# Designing a minibinder against the bacterial ribonuclease P protein

The target is the protein component of bacterial ribonuclease P.

Target sequence: MRLNNPQDFKRCFQNGKRVKNRAFVLHFVENGGLPARFGVNIAKSKIKKAVERNKIKRVAREAFRRKHLEGLDIVLILRNEKNFNQSECSILINEVFDSLKKNELLTNKNN

Starting binder sequence: NRAEELRSEVENVDPNSPSAIISLAVPIMMMEDSDDGGGVSAELLLSFLRILIRKLRKVDPEKADAFQDYVDD

The predicted pose of the binder on its target:
Amino acid sequence: MRLNNPQDFKRCFQNGKRVKNRAFVLHFVENGGLPARFGVNIAKSKIKKAVERNKIKRVAREAFRRKHLEGLDIVLILRNEKNFNQSECSILINEVFDSLKKNELLTNKNN
Amino acid sequence: NRAEELRSEVENVDPNSPSAIISLAVPIMMMEDSDDGGGVSAELLLSFLRILIRKLRKVDPEKADAFQDYVDD
């Protein structure tokens, strides 16, 4: 499911936690037990061509879909890293999602 | 016009309310990412975001850092 309204984004930034790697940051907050929702934002100053931004967004949404997350609203932001290609993009996105899952398991103390 | 309306909102936001600042910053960030920018240039939207981040940093530095990742090169 997509996260696409300002109030839901606000909750992620105002009340949420962050995990990040060299290229991406995930902002995430509990959503009261609903299916997970995902938004992605890429500044035009970092990637000027819309086609390239949309390619990254599609990779991010596919990665989110495969993680089967529940109970979280999540926003992915491209950080200030300029030098990655499309194969690095998928790796780095999956890596930051894995960091989120590790963070969630440690916080819940159910491991 | 849209740009002038946003400039006024940015100038008049309650500087002591992190919630008010964030409530304005988030829609501007989403406009900056959108295909048409809501009729406002990406450069101008980023300048508004940088102003709001500066204001936010004075009252909630941790939340300002969260938005800084979006605008930094």

All structures and binding effects described here are computed, and none has been measured.

## E32L

What happens when the binder's Glu32, in helix 2, becomes leucine? Predicted binding is stronger, and E32L is carried forward. Glutamate lay against the target's Ala43 and Lys44, hydrogen bonding to the Lys44 backbone. Leucine still touches Ala43 and bonds to Lys44 backbone to backbone, while the binder's Asp33 gains a salt bridge to target Arg53. A nonpolar side chain may suit the small, nonpolar Ala43 better than a charge does.

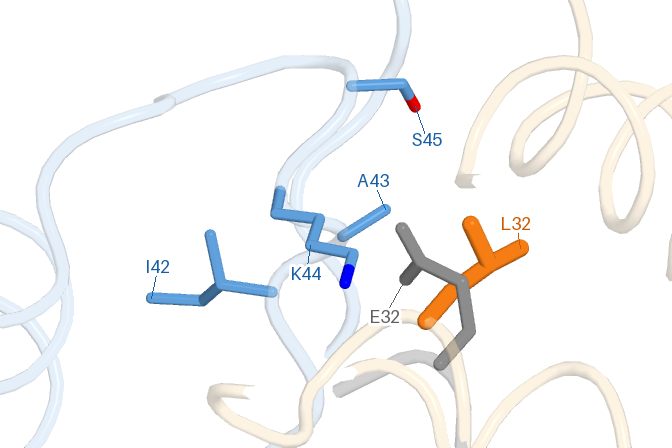
E32L beside target Ile42, Ala43, Lys44 and Ser45, with the old side chain gray, the new one orange and target residues blue. Here and below, any dashes link polar atoms that lie close in one sampled model; a bond that most other predictions lack is treated as absent in the text.

## E62D/Y70I

How do two mutations in helix 4, E62D and Y70I, fare together? The pair is predicted to improve binding and joins the best design so far. Asp62 preserves glutamate's salt bridge to target Arg18 and adds a backbone hydrogen bond with it. Tyr70 contacted target Asn41, Ala43, Lys46 and Ile77, whereas the smaller isoleucine only grazes that area, and binder Met29 now rests against target Phe9 and Asn41. Removing the ring may let helix 2 settle, but neither mutation can take the credit alone.

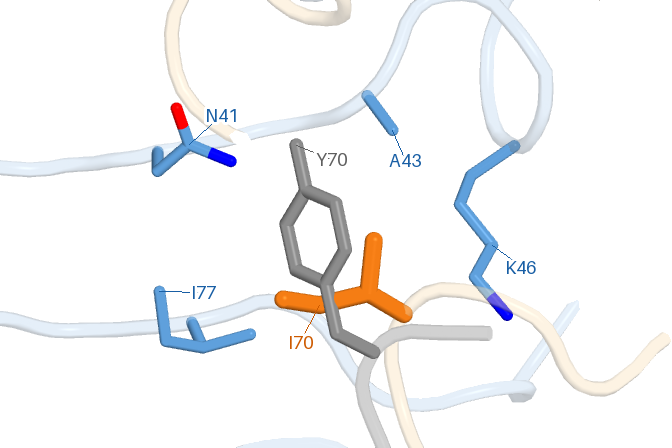
Y70I with target Asn41, Ala43, Lys46 and Ile77.

## L32F

And phenylalanine in place of the binder's Leu32? This design is predicted to bind far more weakly, so leucine stays. The ring keeps the Ala43 contact and the backbone bond to Lys44, and reaches target Ser45, which loses its contact with binder Leu46. Perhaps the rigid ring crowds this loop, though so small a rearrangement hardly explains so large a loss.

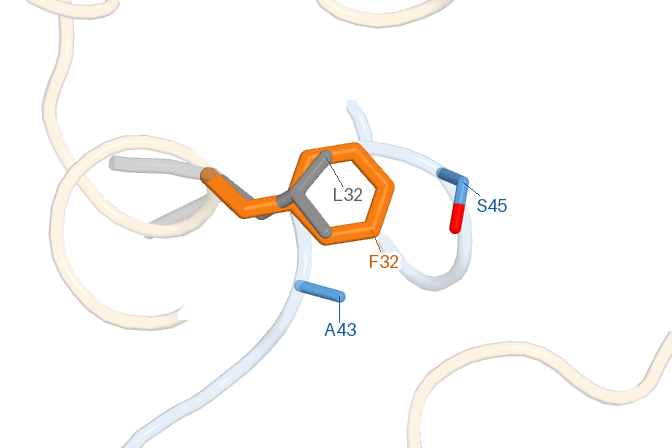
L32F next to target Ala43 and Ser45.

## D69Q

What does glutamine do at the binder's Asp69, in helix 4? D69Q is expected to hurt binding and is dropped. The backbone bond to target Lys46 survives, but the salt bridge to target Arg79 becomes an ordinary hydrogen bond. Glutamine seems to give up the charge attraction without offering anything in return.

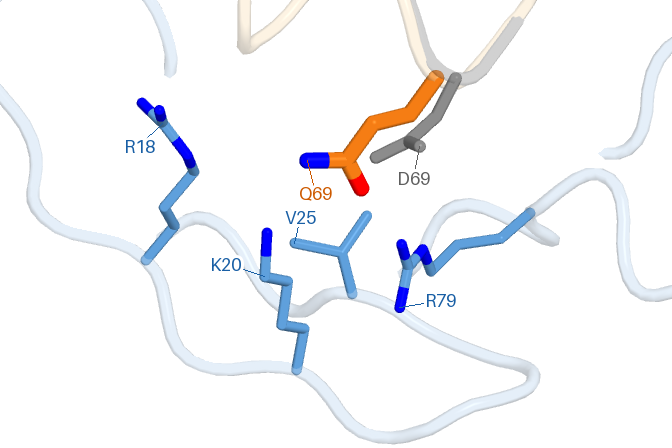
D69Q among target Arg18, Lys20, Val25 and Arg79.

## D69Y

How about tyrosine at the same position? D69Y is predicted to be neutral, and aspartate remains. The salt bridge again disappears, but the ring lies against target Lys20, Val25 and Arg79, and tyrosine hydrogen bonds to Lys20. That added surface plausibly compensates for the missing charge.

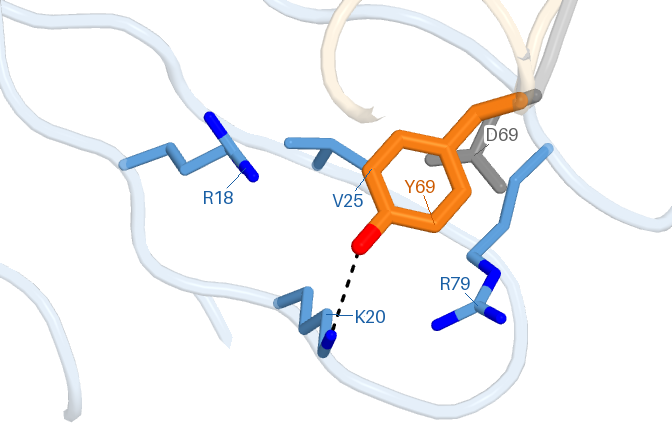
D69Y among target Arg18, Lys20, Val25 and Arg79.

## F67Y

What follows from adding a hydroxyl to the binder's Phe67, in helix 4? F67Y is predicted to be strongly deleterious and is discarded. Either ring meets target Phe13, but with tyrosine the binder loses Ser19's hydrogen bond to target Lys10, Ser23's packing against it, and Asp33's salt bridge to Arg53. A hydroxyl is costly to bury without a partner, and accommodating it may disturb helix 2.

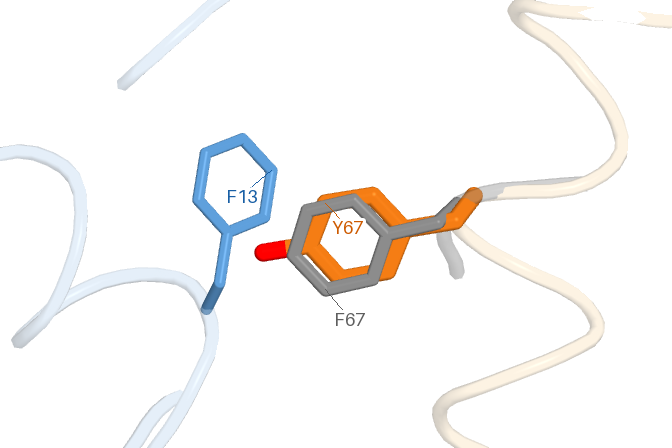
F67Y beside target Phe13.

## A66G

What if the binder's neighboring Ala66 loses its methyl group? A66G is predicted to be beneficial and becomes part of the best design so far. Alanine leaned on target Arg18, whereas glycine gives up that contact and makes a backbone hydrogen bond to target His27. Glycine usually destabilizes a helix, but here it may allow a closer approach to the target's strands.

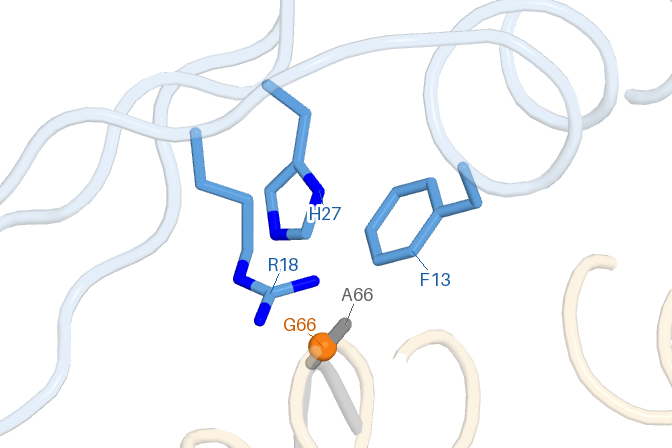
A66G with target Phe13, Arg18 and His27.

## S23G

What does glycine do at the binder's Ser23, in helix 2? Predicted binding is about the same, and serine is retained. Its hydrogen bond and most of its contact with target Lys10 vanish, while binder Ser19 gains a backbone bond to that lysine. The flexible lysine can apparently be satisfied in more than one way.

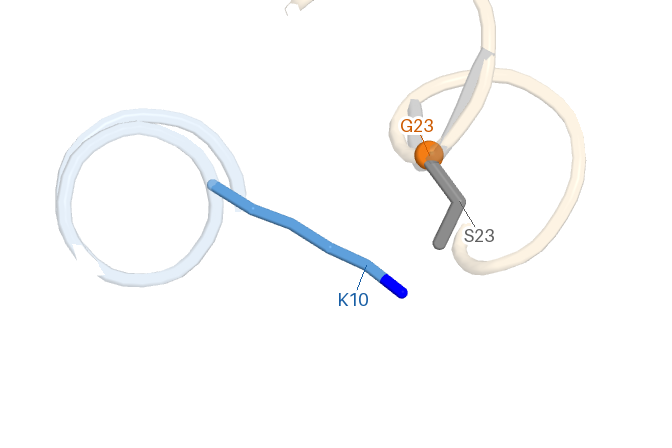
S23G beside target Lys10.

## P27I/D69V

How does the binder respond to P27I in helix 2 together with D69V? The pair is expected neither to help nor to hurt, and is not kept. Isoleucine, like proline, only brushes target Pro6. Valine maintains the contacts with target Val25, Arg79 and Lys46 but cannot form the salt bridge. Binder Gly66 also loses its bond to His27, while Ser19 gains a backbone bond to Lys10.

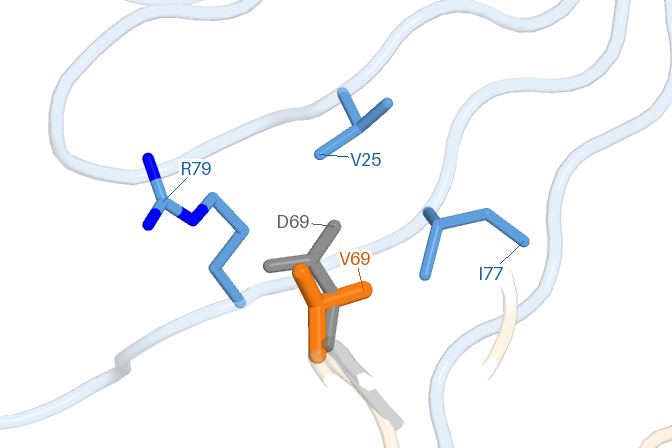
D69V with target Val25, Ile77 and Arg79.

## G37S

What about serine at Gly37, in the binder's loop after helix 2? G37S leaves predicted binding essentially unchanged, so glycine stays. Serine turns a glancing contact with target Lys44 into a hydrogen bond, but binder Asp33 loses its backbone bond to Arg53. The two effects may cancel, and a bond that competes with water is often worth little.

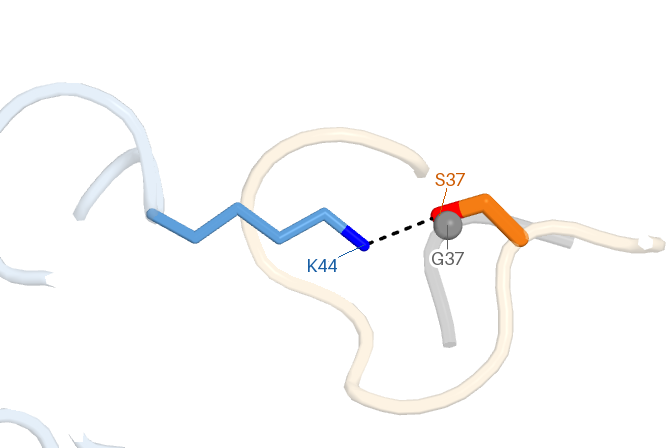
G37S beside target Lys44.

## D69V

What does D69V do on its own? It is predicted to be neutral and is not adopted. Valine again stays against target Val25 and Arg79 without a salt bridge. Like tyrosine, and unlike glutamine, it offers nonpolar surface to Val25, which may substitute for the charge. The bond from binder Gly66 to His27 is lost here too, suggesting that glycine's advantage does not rest on that bond alone.

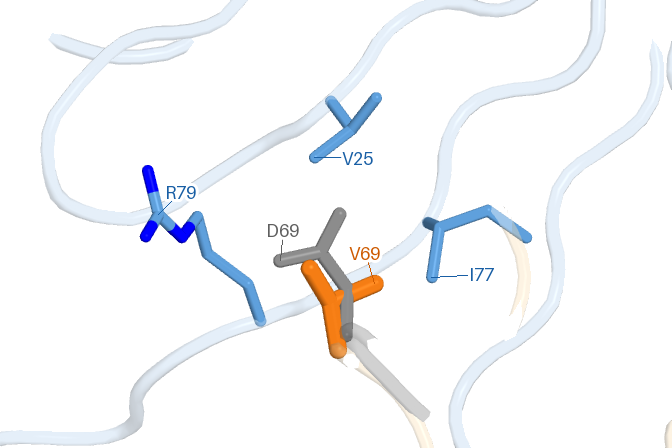
D69V with target Val25, Ile77 and Arg79.

## D35P/E43S

What comes of pairing D35P, in the binder's loop, with E43S in helix 3? Predicted binding hardly moves, and neither is carried forward. Proline gives up aspartate's salt bridge to target Arg53 and merely skims Lys44, while binder position 43 has no lasting target contact in either form. This bridge looks dispensable, perhaps because binder Asp33 also pairs with Arg53.

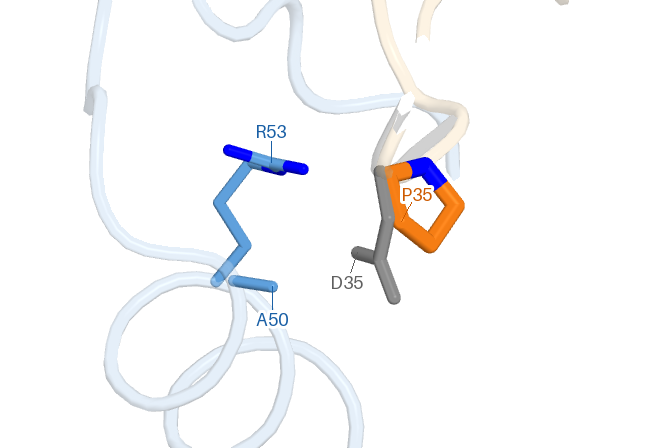
D35P near target Ala50 and Arg53.

## D35P/I70Y

And if D35P is combined with I70Y instead? This pair is predicted to impair binding and is set aside. Pro35 again lacks the salt bridge. Tyr70 regains its contacts with target Asn41, Ala43, Lys46 and Ile77, but binder Met29 loses its packing against Phe9 and Asn41, reversing the shift seen with E62D/Y70I. Since Pro35 was tolerated with Ser43, tyrosine is the likelier cause, although it is not tested alone.

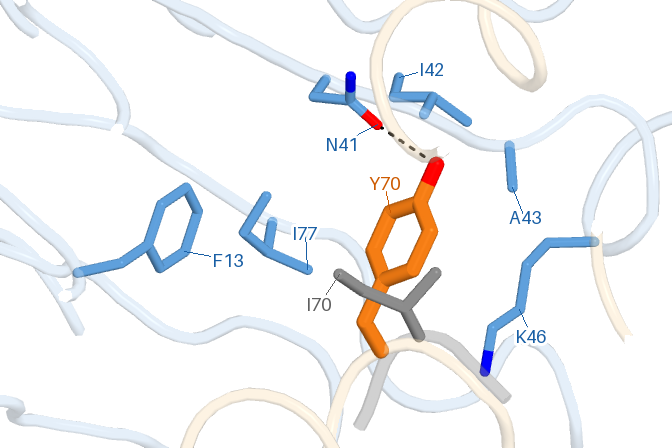
I70Y among target Phe13, Asn41, Ile42, Ala43, Lys46 and Ile77.

## I22L/D33R

What do I22L and D33R, both in helix 2, do to the binder? Predicted binding is far weaker, and both are discarded. The complex cannot be modelled reliably, so the new contacts are unknown. Previously Ile22 touched target Gln14, and Asp33 lay against Asn41 and Ile42 while forming salt bridges to Arg53 and Lys57. Arginine would face those positive charges with its own, making repulsion a reasonable guess, but Leu22 may contribute.

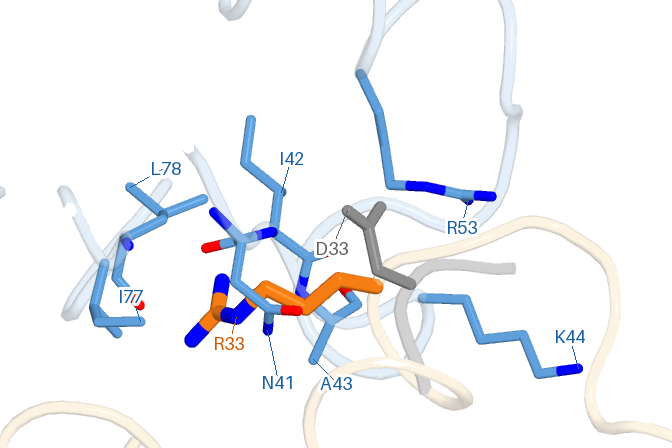
D33R, with the variant laid onto the earlier design's pose, near target Asn41, Ile42, Lys44 and Arg53.

## A20D/I28V

How do A20D and I28V, also in helix 2, turn out? They are predicted to be neutral together and are not kept. Neither binder position makes steady contact with the target before or after, which probably explains the indifference.

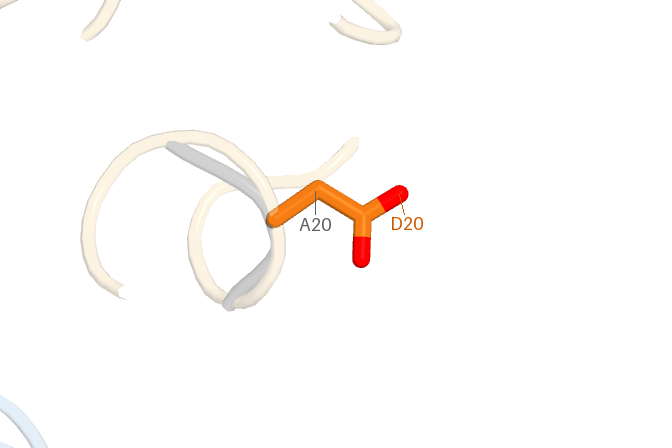
A20D, with no target residue close enough to be drawn.

## S8R

What about arginine at the binder's Ser8, in helix 1? S8R makes no appreciable difference to predicted binding, and serine stays. Neither side chain engages the target, although binder Ile70 now rests against target Phe13. A positive charge seems tolerable this far from the interface.

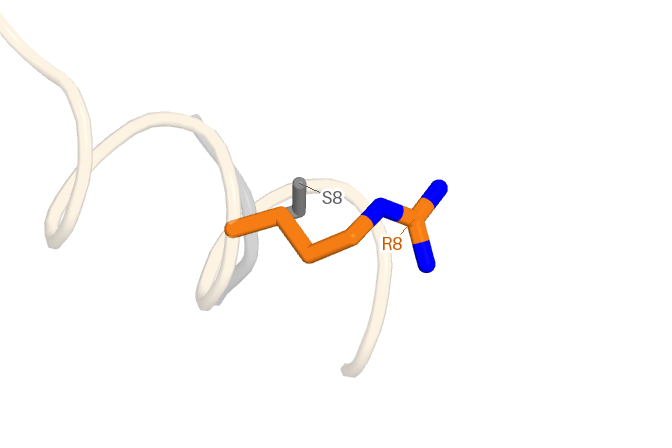
S8R, with no target residue near enough to be shown.

## I22E/D33E

What happens with glutamate at both binder positions 22 and 33? I22E/D33E is expected to hurt binding badly and is rejected. Glu22 leaves target Gln14 for Lys10. Glu33 keeps the salt bridge to Lys57 and hydrogen bonds to Asn41, but loses the bridge to Arg53. Its extra length may spoil the fit, or position 22 may need isoleucine's shape and nonpolar surface, and the pair cannot separate these possibilities.

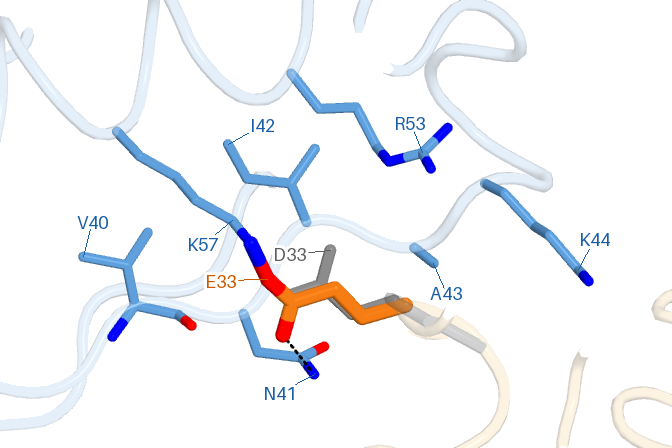
D33E with target Asn41, Ile42, Arg53 and Lys57 among the residues drawn.

## A42V

What does valine do at the binder's Ala42, in helix 3? The design is predicted to bind about as tightly as before, so alanine remains. Valine keeps the contact with target Lys44 and adds Ser45, and binder Asp35 gains a backbone bond to Lys44. There appears to be room here, but little reward for filling it.

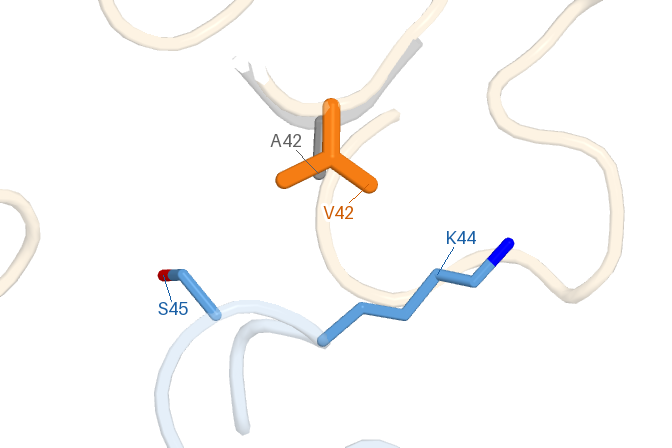
A42V beside target Lys44 and Ser45.

## L32P

How does proline fare at the binder's Leu32? L32P is predicted to impair binding severely and is dropped. The Ala43 contact and the backbone bond to target Lys44 disappear, and binder Asp33 loses its packing against Asn41 and Ile42 and its backbone bond to Arg53. Proline has no amide hydrogen and fits poorly late in a helix, so it probably distorts this stretch.

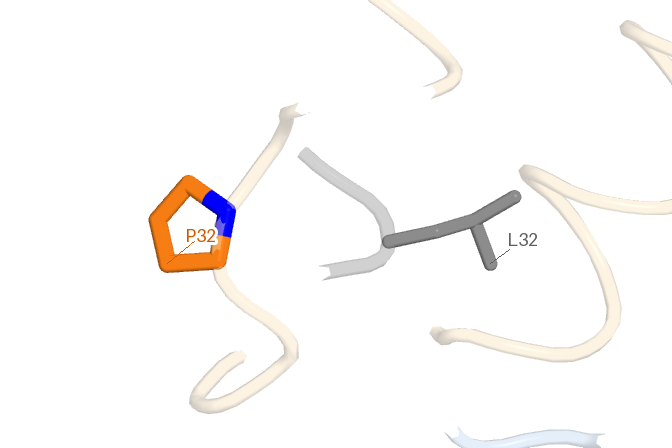
L32P, with the old binder laid onto the new pose and no target residue close enough to be drawn.

## What this target wants from a binder

The best design overall carries E32L/E62D/A66G/Y70I. It is predicted to bind far more tightly than the starting design, with a confidently modelled interface.

Final binder sequence: NRAEELRSEVENVDPNSPSAIISLAVPIMMMLDSDDGGGVSAELLLSFLRILIRKLRKVDPDKADGFQDIVDD

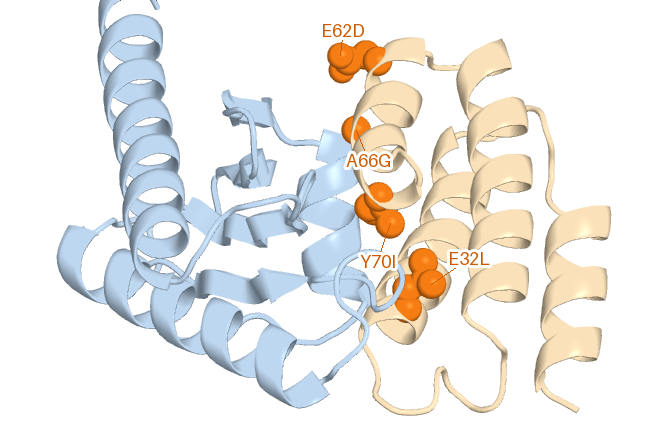
The whole final complex, with the target pale blue, the binder pale orange and side chains that differ from the start as orange spheres.

The predictions favor a nonpolar center bordered by acidic residues. Binder Val26, Met29, Met30 and Phe67 cover the target's Pro6, Phe9 and Phe13. Of these only Phe67 is varied, and adding a hydroxyl there is heavily penalized. At position 32, beside target Ala43, leucine is preferred to glutamate, while phenylalanine and proline are best avoided.

Binder Asp33 meets target Arg53 and Lys57, and Asp62 meets Arg18. Asp33 and Ile22 are safest left alone, since both designs that change them together are predicted to bind far more weakly. Along helix 4, the predictions favor glycine at 66 and, less certainly, isoleucine over tyrosine at 70. Position 69 accepts an acid that pairs with target Arg79 or nonpolar surface against Val25, but glutamine is disfavored. Extra contacts at the edge and mutations away from the interface bring little predicted gain.